# Nanobody changes at the surface of a bacterial Killer protein

Target, Killer protein: MIKSFKHKGLKQLFEKGITSGVLAQDAERINDRLQAIDAANEIGELNRQIYKLHPLKGDREGYWSITVRANWRITFQFINGDAYILNYEDYH

Starting nanobody (VHH): QLQLVESGGGLVQAGGSMRLSCAASGSVSDYMDGWHRQAPGKQRELVAAIYGGYAYYDDSVKGRFTISRDNTKNTVYLQMNSLKVEDTAVYYCARIVLTIPGLAYWGQGTQVTVSS

Predicted complex (target, then binder):
Amino acid sequence: MIKSFKHKGLKQLFEKGITSGVLAQDAERINDRLQAIDAANEIGELNRQIYKLHPLKGDREGYWSITVRANWRITFQFINGDAYILNYEDYH
Amino acid sequence: QLQLVESGGGLVQAGGSMRLSCAASGSVSDYMDGWHRQAPGKQRELVAAIYGGYAYYDDSVKGRFTISRDNTKNTVYLQMNSLKVEDTAVYYCARIVLTIPGLAYWGQGTQVTVSS
Repeated sequence: MIKSFKHKGLKQLFEKGITSGVLAQDAERINDRLQAIDAANEIGELNRQIYKLHPLKGDREGYWSITVRANWRITFQFINGDAYILNYEDYH
Repeated sequence: QLQLVESGGGLVQAGGSMRLSCAASGSVSDYMDGWHRQAPGKQRELVAAIYGGYAYYDDSVKGRFTISRDNTKNTVYLQMNSLKVEDTAVYYCARIVLTIPGLAYWGQGTQVTVSS
């Protein structure tokens, strides 16, 4: 289950369906991924080809990333079926 | 304190195989184990990681390397097949503490050299 957010736009979209904090054209893809993260019991359930699931490095060791579009991704901690500190980032 | 000790490195010809081992002494809860490598003049890069039943591989090693874990020996392995000269690096194992972002335990590294 999703337990916390860093990104307010993701939080508003997930909790209230409010799209103003993300690009409207991406809102459906973002919400689909948020629902998948919320439903996952183990990290391997997020291993879908279009998500490009991978762990992060350095100061972000222990975090995971899934792709939404191009360089845009959702990042999060995933511990025992729960997801924390969800963020939405453009990464070059 | 948790200590990690790598072994199994050495010299191998291209196309060969090698198995690295990482023995952990001590314990932490809620962790992910991984193998990293650093070639001369390059940044350290993640090669493979294992968490629960899921194994992640960098694209450069997919299909050639296999990460596995023996919980009874508190040991993580990296089986490296079809080795290339580009795989030459110091290989480090790491245990990431998932509840404390950025906290990881590292081994001292083992050299892997792939000759043509």

The site centres on target Ile43, Leu53 and Trp64, which meet Tyr51 and Tyr54 of the binder's CDR2 loop. CDR1 reaches target Trp64, Ile79 and Asn80, while CDR3 lies along target Glu61 to Tyr63 and also touches target Ile79. Numbering is sequential along each chain, with no antibody scheme.

All structures and outcomes here come from computation, not measurement. Each candidate makes changes to the reference, the best binder so far, which is initially the starting nanobody.

## 1. Tyr51Trp, Tyr54Leu, Gly102Ser

The Tyr51Trp, Tyr54Leu, Gly102Ser variant is predicted to be a much weaker binder than the reference. Both original tyrosines rest on target Ile43 and Trp64, while binder Gly102 only grazes the target loop around Asp59. The candidate cannot be placed reliably. Reshaping both rings may spoil the fit, but the three effects cannot be separated.

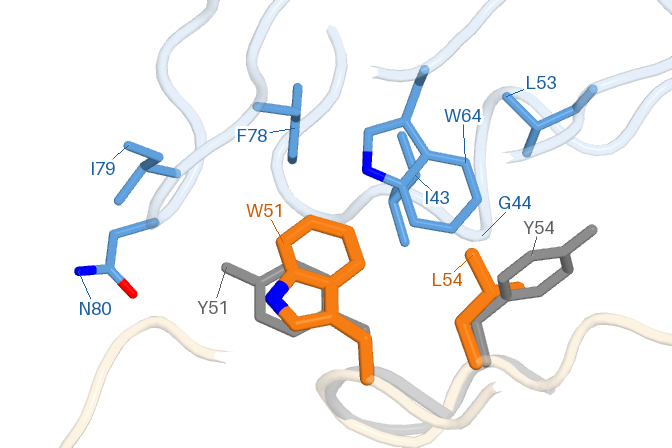
Tyr51Trp and Tyr54Leu are overlaid on the reference pose, old side chains gray and new ones orange, with target residues including Ile43 and Trp64 in blue. Only one of the repeated predictions is pictured each time, with dashes for its possible hydrogen bonds; some don't hold up in repeat predictions, and the text doesn't count them.

## 2. Tyr51Arg, Tyr56Phe, Ile96Leu

The Tyr51Arg, Tyr56Phe, Ile96Leu form is expected to grip the target far less tightly. In the reference, binder Tyr56 lies against target His54 and Pro55, and binder Ile96 against target Glu61. No dependable pose emerges. Bringing a charge to the nonpolar surface facing position 51 is a plausible cause, though the milder changes may contribute.

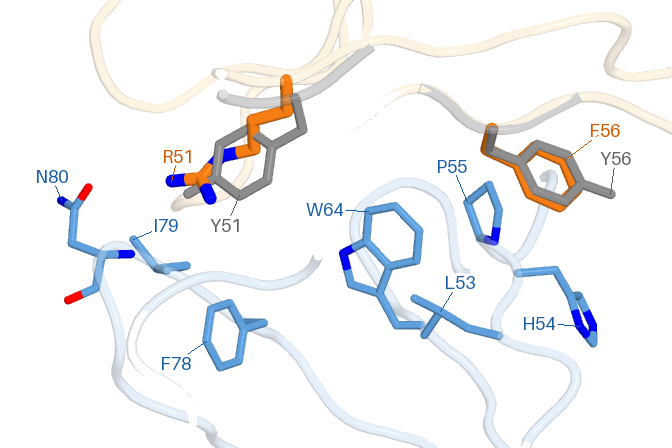
Tyr51Arg and Tyr56Phe are overlaid on the reference pose near target His54, Pro55 and Trp64.

## 3. Asp30Asn

Computationally, the binder carrying Asp30Asn binds less favorably than the reference. Asp30, in CDR1, touches target Ile79 and hydrogen-bonds to target Asn80. Asparagine is similar in shape but neutral, and its placement is uncertain, suggesting that the carboxylate matters here.

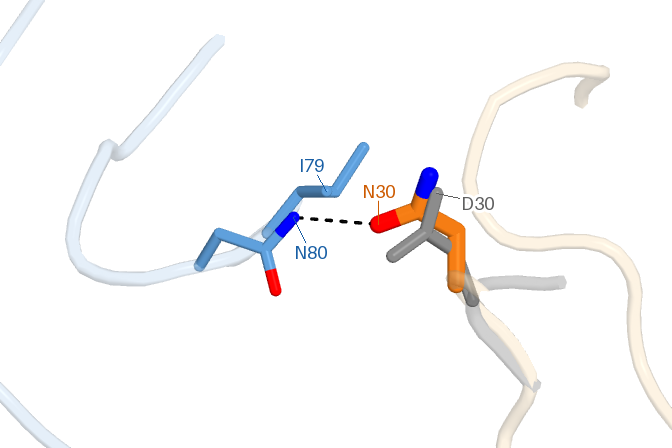
Asp30Asn is shown beside target Ile79 and Asn80.

## 4. Tyr54Arg

The Tyr54Arg variant, set against the reference, is a much weaker binder in the prediction. The tyrosine nestles among target Ile43, Gly44, Asn47, Leu53 and Trp64. With arginine, no convincing complex forms, probably because a flexible, charged chain replaces a flat ring in a largely hydrophobic setting.

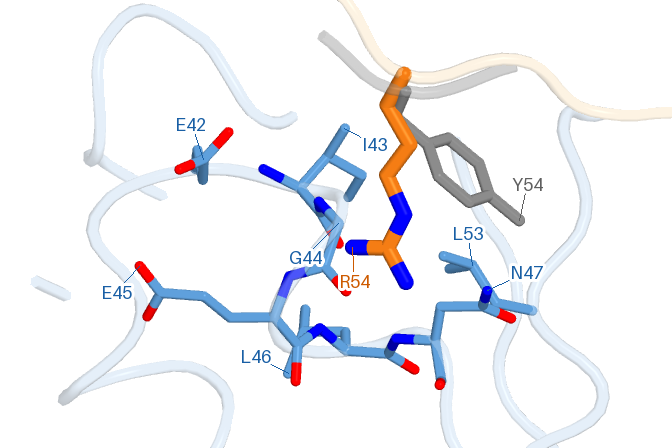
Tyr54Arg is overlaid on the reference pose near target Ile43, Asn47 and Leu53.

## 5. Tyr51Glu, Ile96Leu

With Tyr51Glu and Ile96Leu built in, the target is expected to find the binder a far looser partner. Binder Tyr51 covers target Ile43 and Trp64 and hydrogen-bonds to the backbone of target Asn80. Glutamate would be costly to bury there, but the pose is unresolved and the CDR3 change may share the blame.

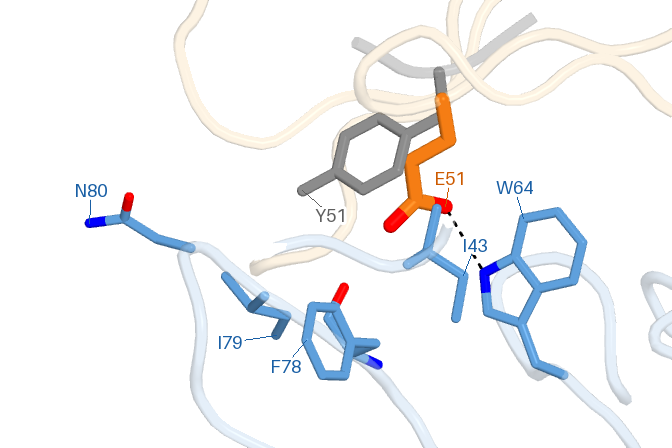
Tyr51Glu is shown with target Ile43, Trp64 and Asn80.

## 6. Asp30Ile, Tyr54Thr, Leu98Trp

For Asp30Ile, Tyr54Thr and Leu98Trp, the direction of predicted binding is sharply downward. Isoleucine cannot make the side-chain hydrogen bond to target Asn80, threonine is much smaller than tyrosine, and tryptophan may crowd target Gly62 and Ile79, where binder Leu98 sits. Without a trustworthy pose, all three remain suspects.

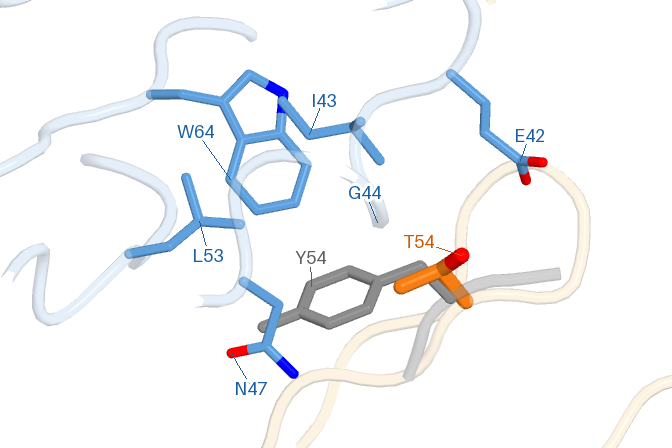
Tyr54Thr is overlaid on the reference pose near target Ile43, Leu53 and Trp64.

## 7. Tyr51Leu, Gly52Asp, Tyr54Phe

The Tyr51Leu, Gly52Asp, Tyr54Phe variant is predicted to be a stronger binder than the reference, and all three CDR2 changes carry forward. Leucine keeps contact with target Ile43 and Trp64 but gives up the bond to target Asn80. Phenylalanine retains the tyrosine's packing partners, and the new aspartate reaches target Glu42.

In CDR3, Thr99 gains contact with target Ile79 while Pro101 leaves target Tyr63. Hydrophobic packing seems to matter more than either tyrosine hydroxyl, although no single change can take the credit.

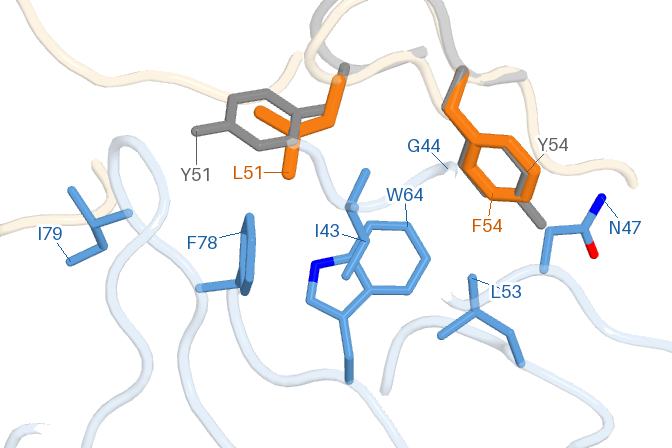
Tyr54Phe and Tyr51Leu are shown with target Ile43, Leu53 and Trp64.

## 8. Asp30Gly

The Asp30Gly form is modelled to grip the target less tightly than the new reference. Glycine has no side chain, and both the packing against target Ile79 and the hydrogen bond to target Asn80 disappear. That loss likely explains the decline.

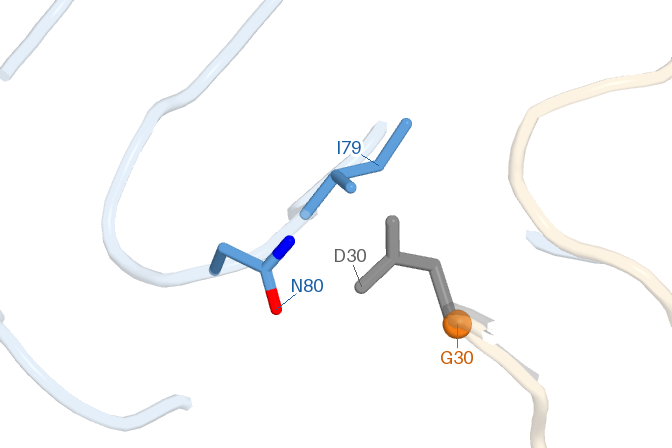
Asp30Gly is shown beside target Ile79 and Asn80.

## 9. Asp30Arg

Computationally, the binder carrying Asp30Arg binds far less favorably than the reference. A long, positive side chain replaces the short, negative partner of target Asn80, and the binder finds no clear position. Together with the asparagine and glycine results, this suggests a preference for aspartate's size and charge.

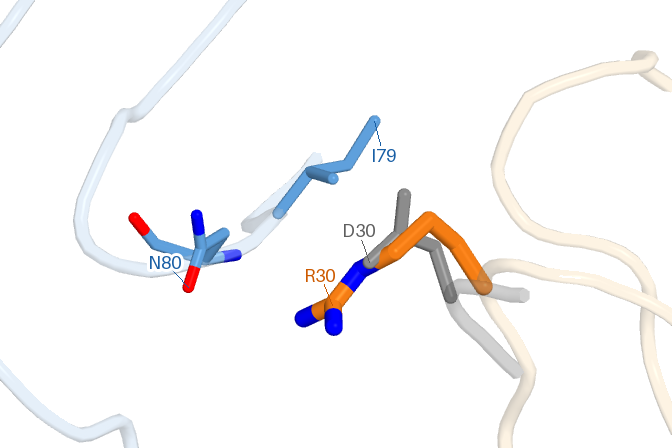
Asp30Arg is shown beside target Ile79 and Asn80.

## 10. Gly53Ser, Tyr56Trp

The Gly53Ser, Tyr56Trp variant, set against the reference, is a stronger binder in the prediction and becomes the reference. Serine adds a hydrogen bond to target Glu42 where glycine had no lasting contact. Tryptophan keeps target His54 and Pro55 and extends to target Trp64.

Binder Asp52 also loses contact with target Glu42, perhaps easing repulsion between the two acids. The gain could come from either CDR2 change or both.

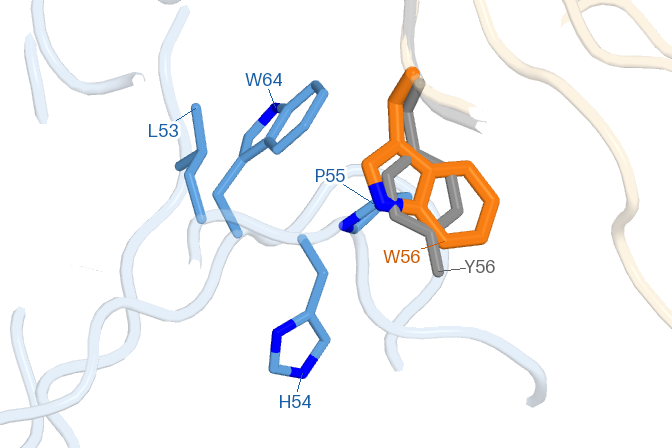
Tyr56Trp is shown with target His54, Pro55 and Trp64.

## 11. Leu103Phe

With Leu103Phe built in, the target is expected to find the binder a tighter partner, so the change is kept. Neither side chain at this CDR3 position makes steady contact with the target.

Nearby, binder Pro101 returns to target Tyr63, binder Gly102 forms a backbone-to-backbone hydrogen bond with target Glu61, and binder Thr99 eases away from target Ile79. The benefit appears indirect, perhaps because the larger ring settles the loop into a more suitable shape.

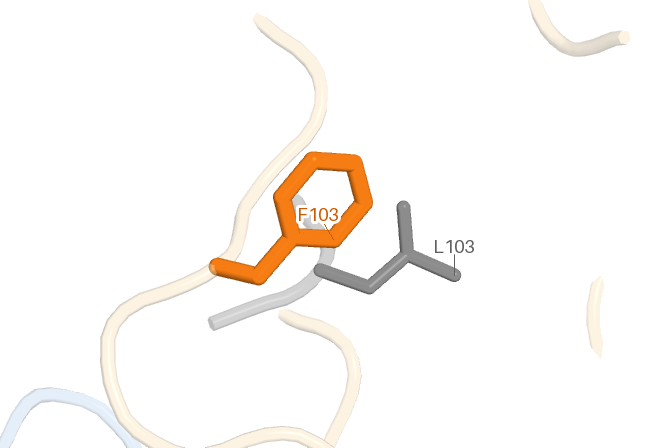
Leu103Phe is shown with no target residue close enough to draw.

## 12. Leu51Arg, Ile96Leu, Leu98Phe

For Leu51Arg, Ile96Leu and Leu98Phe, predicted binding moves steeply downward. The original residues meet target Ile43 and Trp64, Glu61, and Gly62 and Ile79, respectively, and the new contacts cannot be established. Charge at position 51 is again suspect, but every candidate so far with a charge there also carries Ile96Leu, leaving the two confounded.

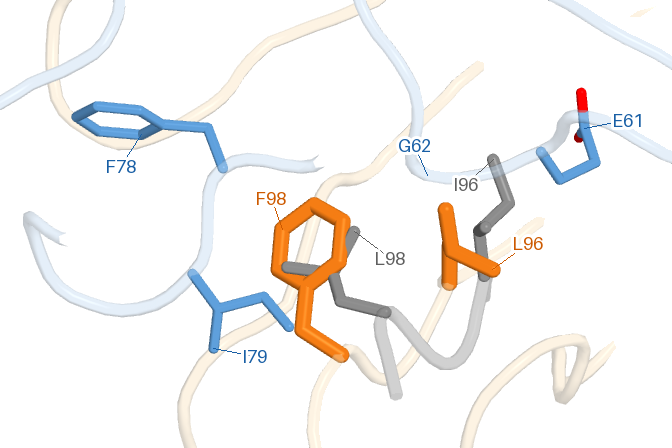
Leu98Phe and Ile96Leu are shown with target Glu61, Gly62 and Ile79.

## 13. Leu51Val, Leu98Phe, Gly102Asn

The Leu51Val, Leu98Phe, Gly102Asn variant is predicted to be a much weaker binder than the reference. Valine and phenylalanine keep their predecessors' partners, asparagine hydrogen-bonds to target Gln77 and the backbone of target Glu61, and binder Ile100 reaches target Tyr84.

However, hydrogen bonds from binder His36 to target Glu61 and binder Ser53 to target Glu42 vanish. Binder Pro101 leaves target Tyr63, and binder Asp52 approaches the like-charged target Glu42. The new contacts seem to come at the cost of the wider fit.

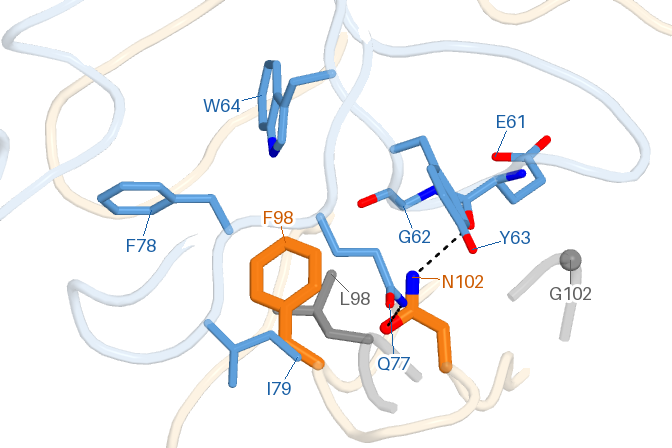
Leu98Phe and Gly102Asn are shown with target Glu61, Gly62, Gln77 and Ile79.

## 14. Asp30Asn, Leu51Tyr, Phe54Tyr

The Asp30Asn, Leu51Tyr, Phe54Tyr form is expected to grip the target less tightly. All three positions keep their contacts, and the restored Tyr51 adds target Phe78 and a hydrogen bond to the backbone of target Asn80. These local contacts do not explain the decline. Possible causes are binder Asp52 drawing close to target Glu42, and Asp30Asn, which is unfavorable alone in candidate 3.

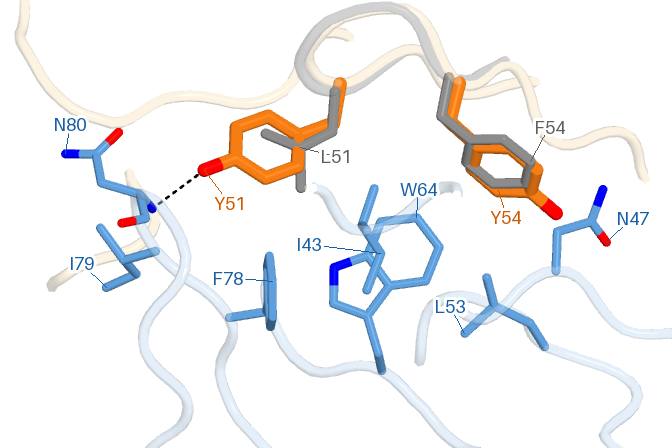
Phe54Tyr and Leu51Tyr are shown with target Ile43, Trp64, Phe78 and Asn80.

## 15. Asp30Tyr, Trp56Ser, Thr99Asp

Computationally, the binder carrying Asp30Tyr, Trp56Ser and Thr99Asp binds far less favorably than the reference. It replaces the aspartate bonded to target Asn80, removes the ring covering target His54 and Pro55, and puts a charge near target Ile79. Each could hurt, and the complex is too uncertain to tell them apart.

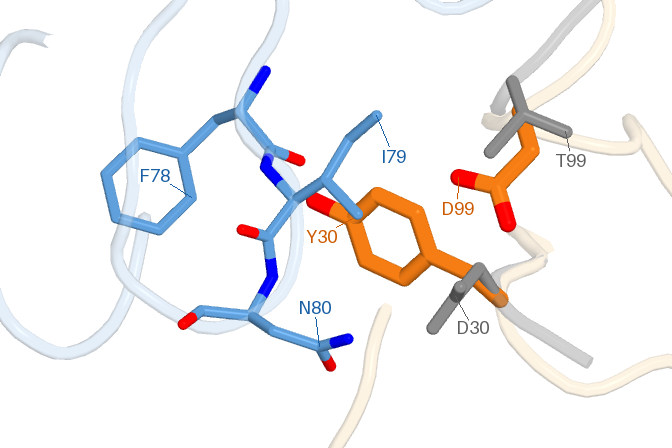
Asp30Tyr and Thr99Asp are overlaid on the reference pose near target Ile79 and Asn80.

## 16. Phe54Met

The Phe54Met variant, set against the reference, is a weaker binder in the prediction. Methionine still meets target Ile43, Gly44, Leu53 and Trp64 but misses Asn47. Binder Ser53 loses its bond to target Glu42, and binder Asp52 moves near that acid. A flexible hydrophobic chain apparently anchors CDR2 less well than a rigid ring.

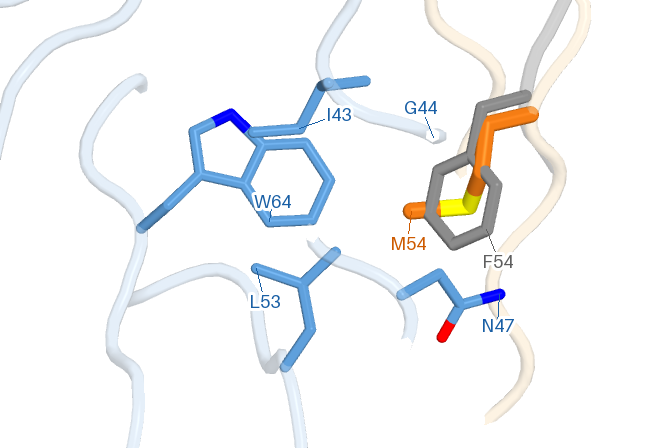
Phe54Met is shown with target Ile43, Asn47, Leu53 and Trp64.

## The resulting design and what the target favors

The best design overall is candidate 11: QLQLVESGGGLVQAGGSMRLSCAASGSVSDYMDGWHRQAPGKQRELVAAILDSFAWYDDSVKGRFTISRDNTKNTVYLQMNSLKVEDTAVYYCARIVLTIPGFAYWGQGTQVTVSS

It carries Tyr51Leu, Gly52Asp, Gly53Ser, Tyr54Phe, Tyr56Trp and Leu103Phe. Its interface is confidently modelled, and its predicted binding is far better than that of the starting nanobody.

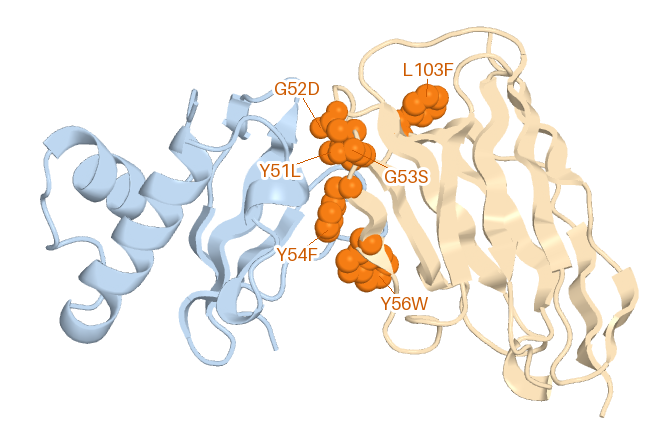
The final complex is shown with the target pale blue, the binder pale orange and side chains that differ from the start as orange spheres.

The predictions favor a hydrophobic CDR2 face: leucine at 51 and phenylalanine at 54 over target Ile43 and Trp64, and a large aromatic at 56 against target His54 and Pro55. Binder Met32 and Leu46 support this face but are untested.

Around it, they favor aspartate at 30 for target Asn80, serine at 53 for target Glu42, and preserving the bonds from binder His36 and the Gly102 backbone to target Glu61. CDR3 fares best with its nonpolar Ile96, Leu98 and Pro101 retained and phenylalanine at 103.

The predictions argue against replacing binder Asp30 or losing the ring at 54. Less certainly, because other changes or shifts accompany them, they disfavor charge at 51, extra bulk at 98, and poses that bring binder Asp52 close to the charge of target Glu42.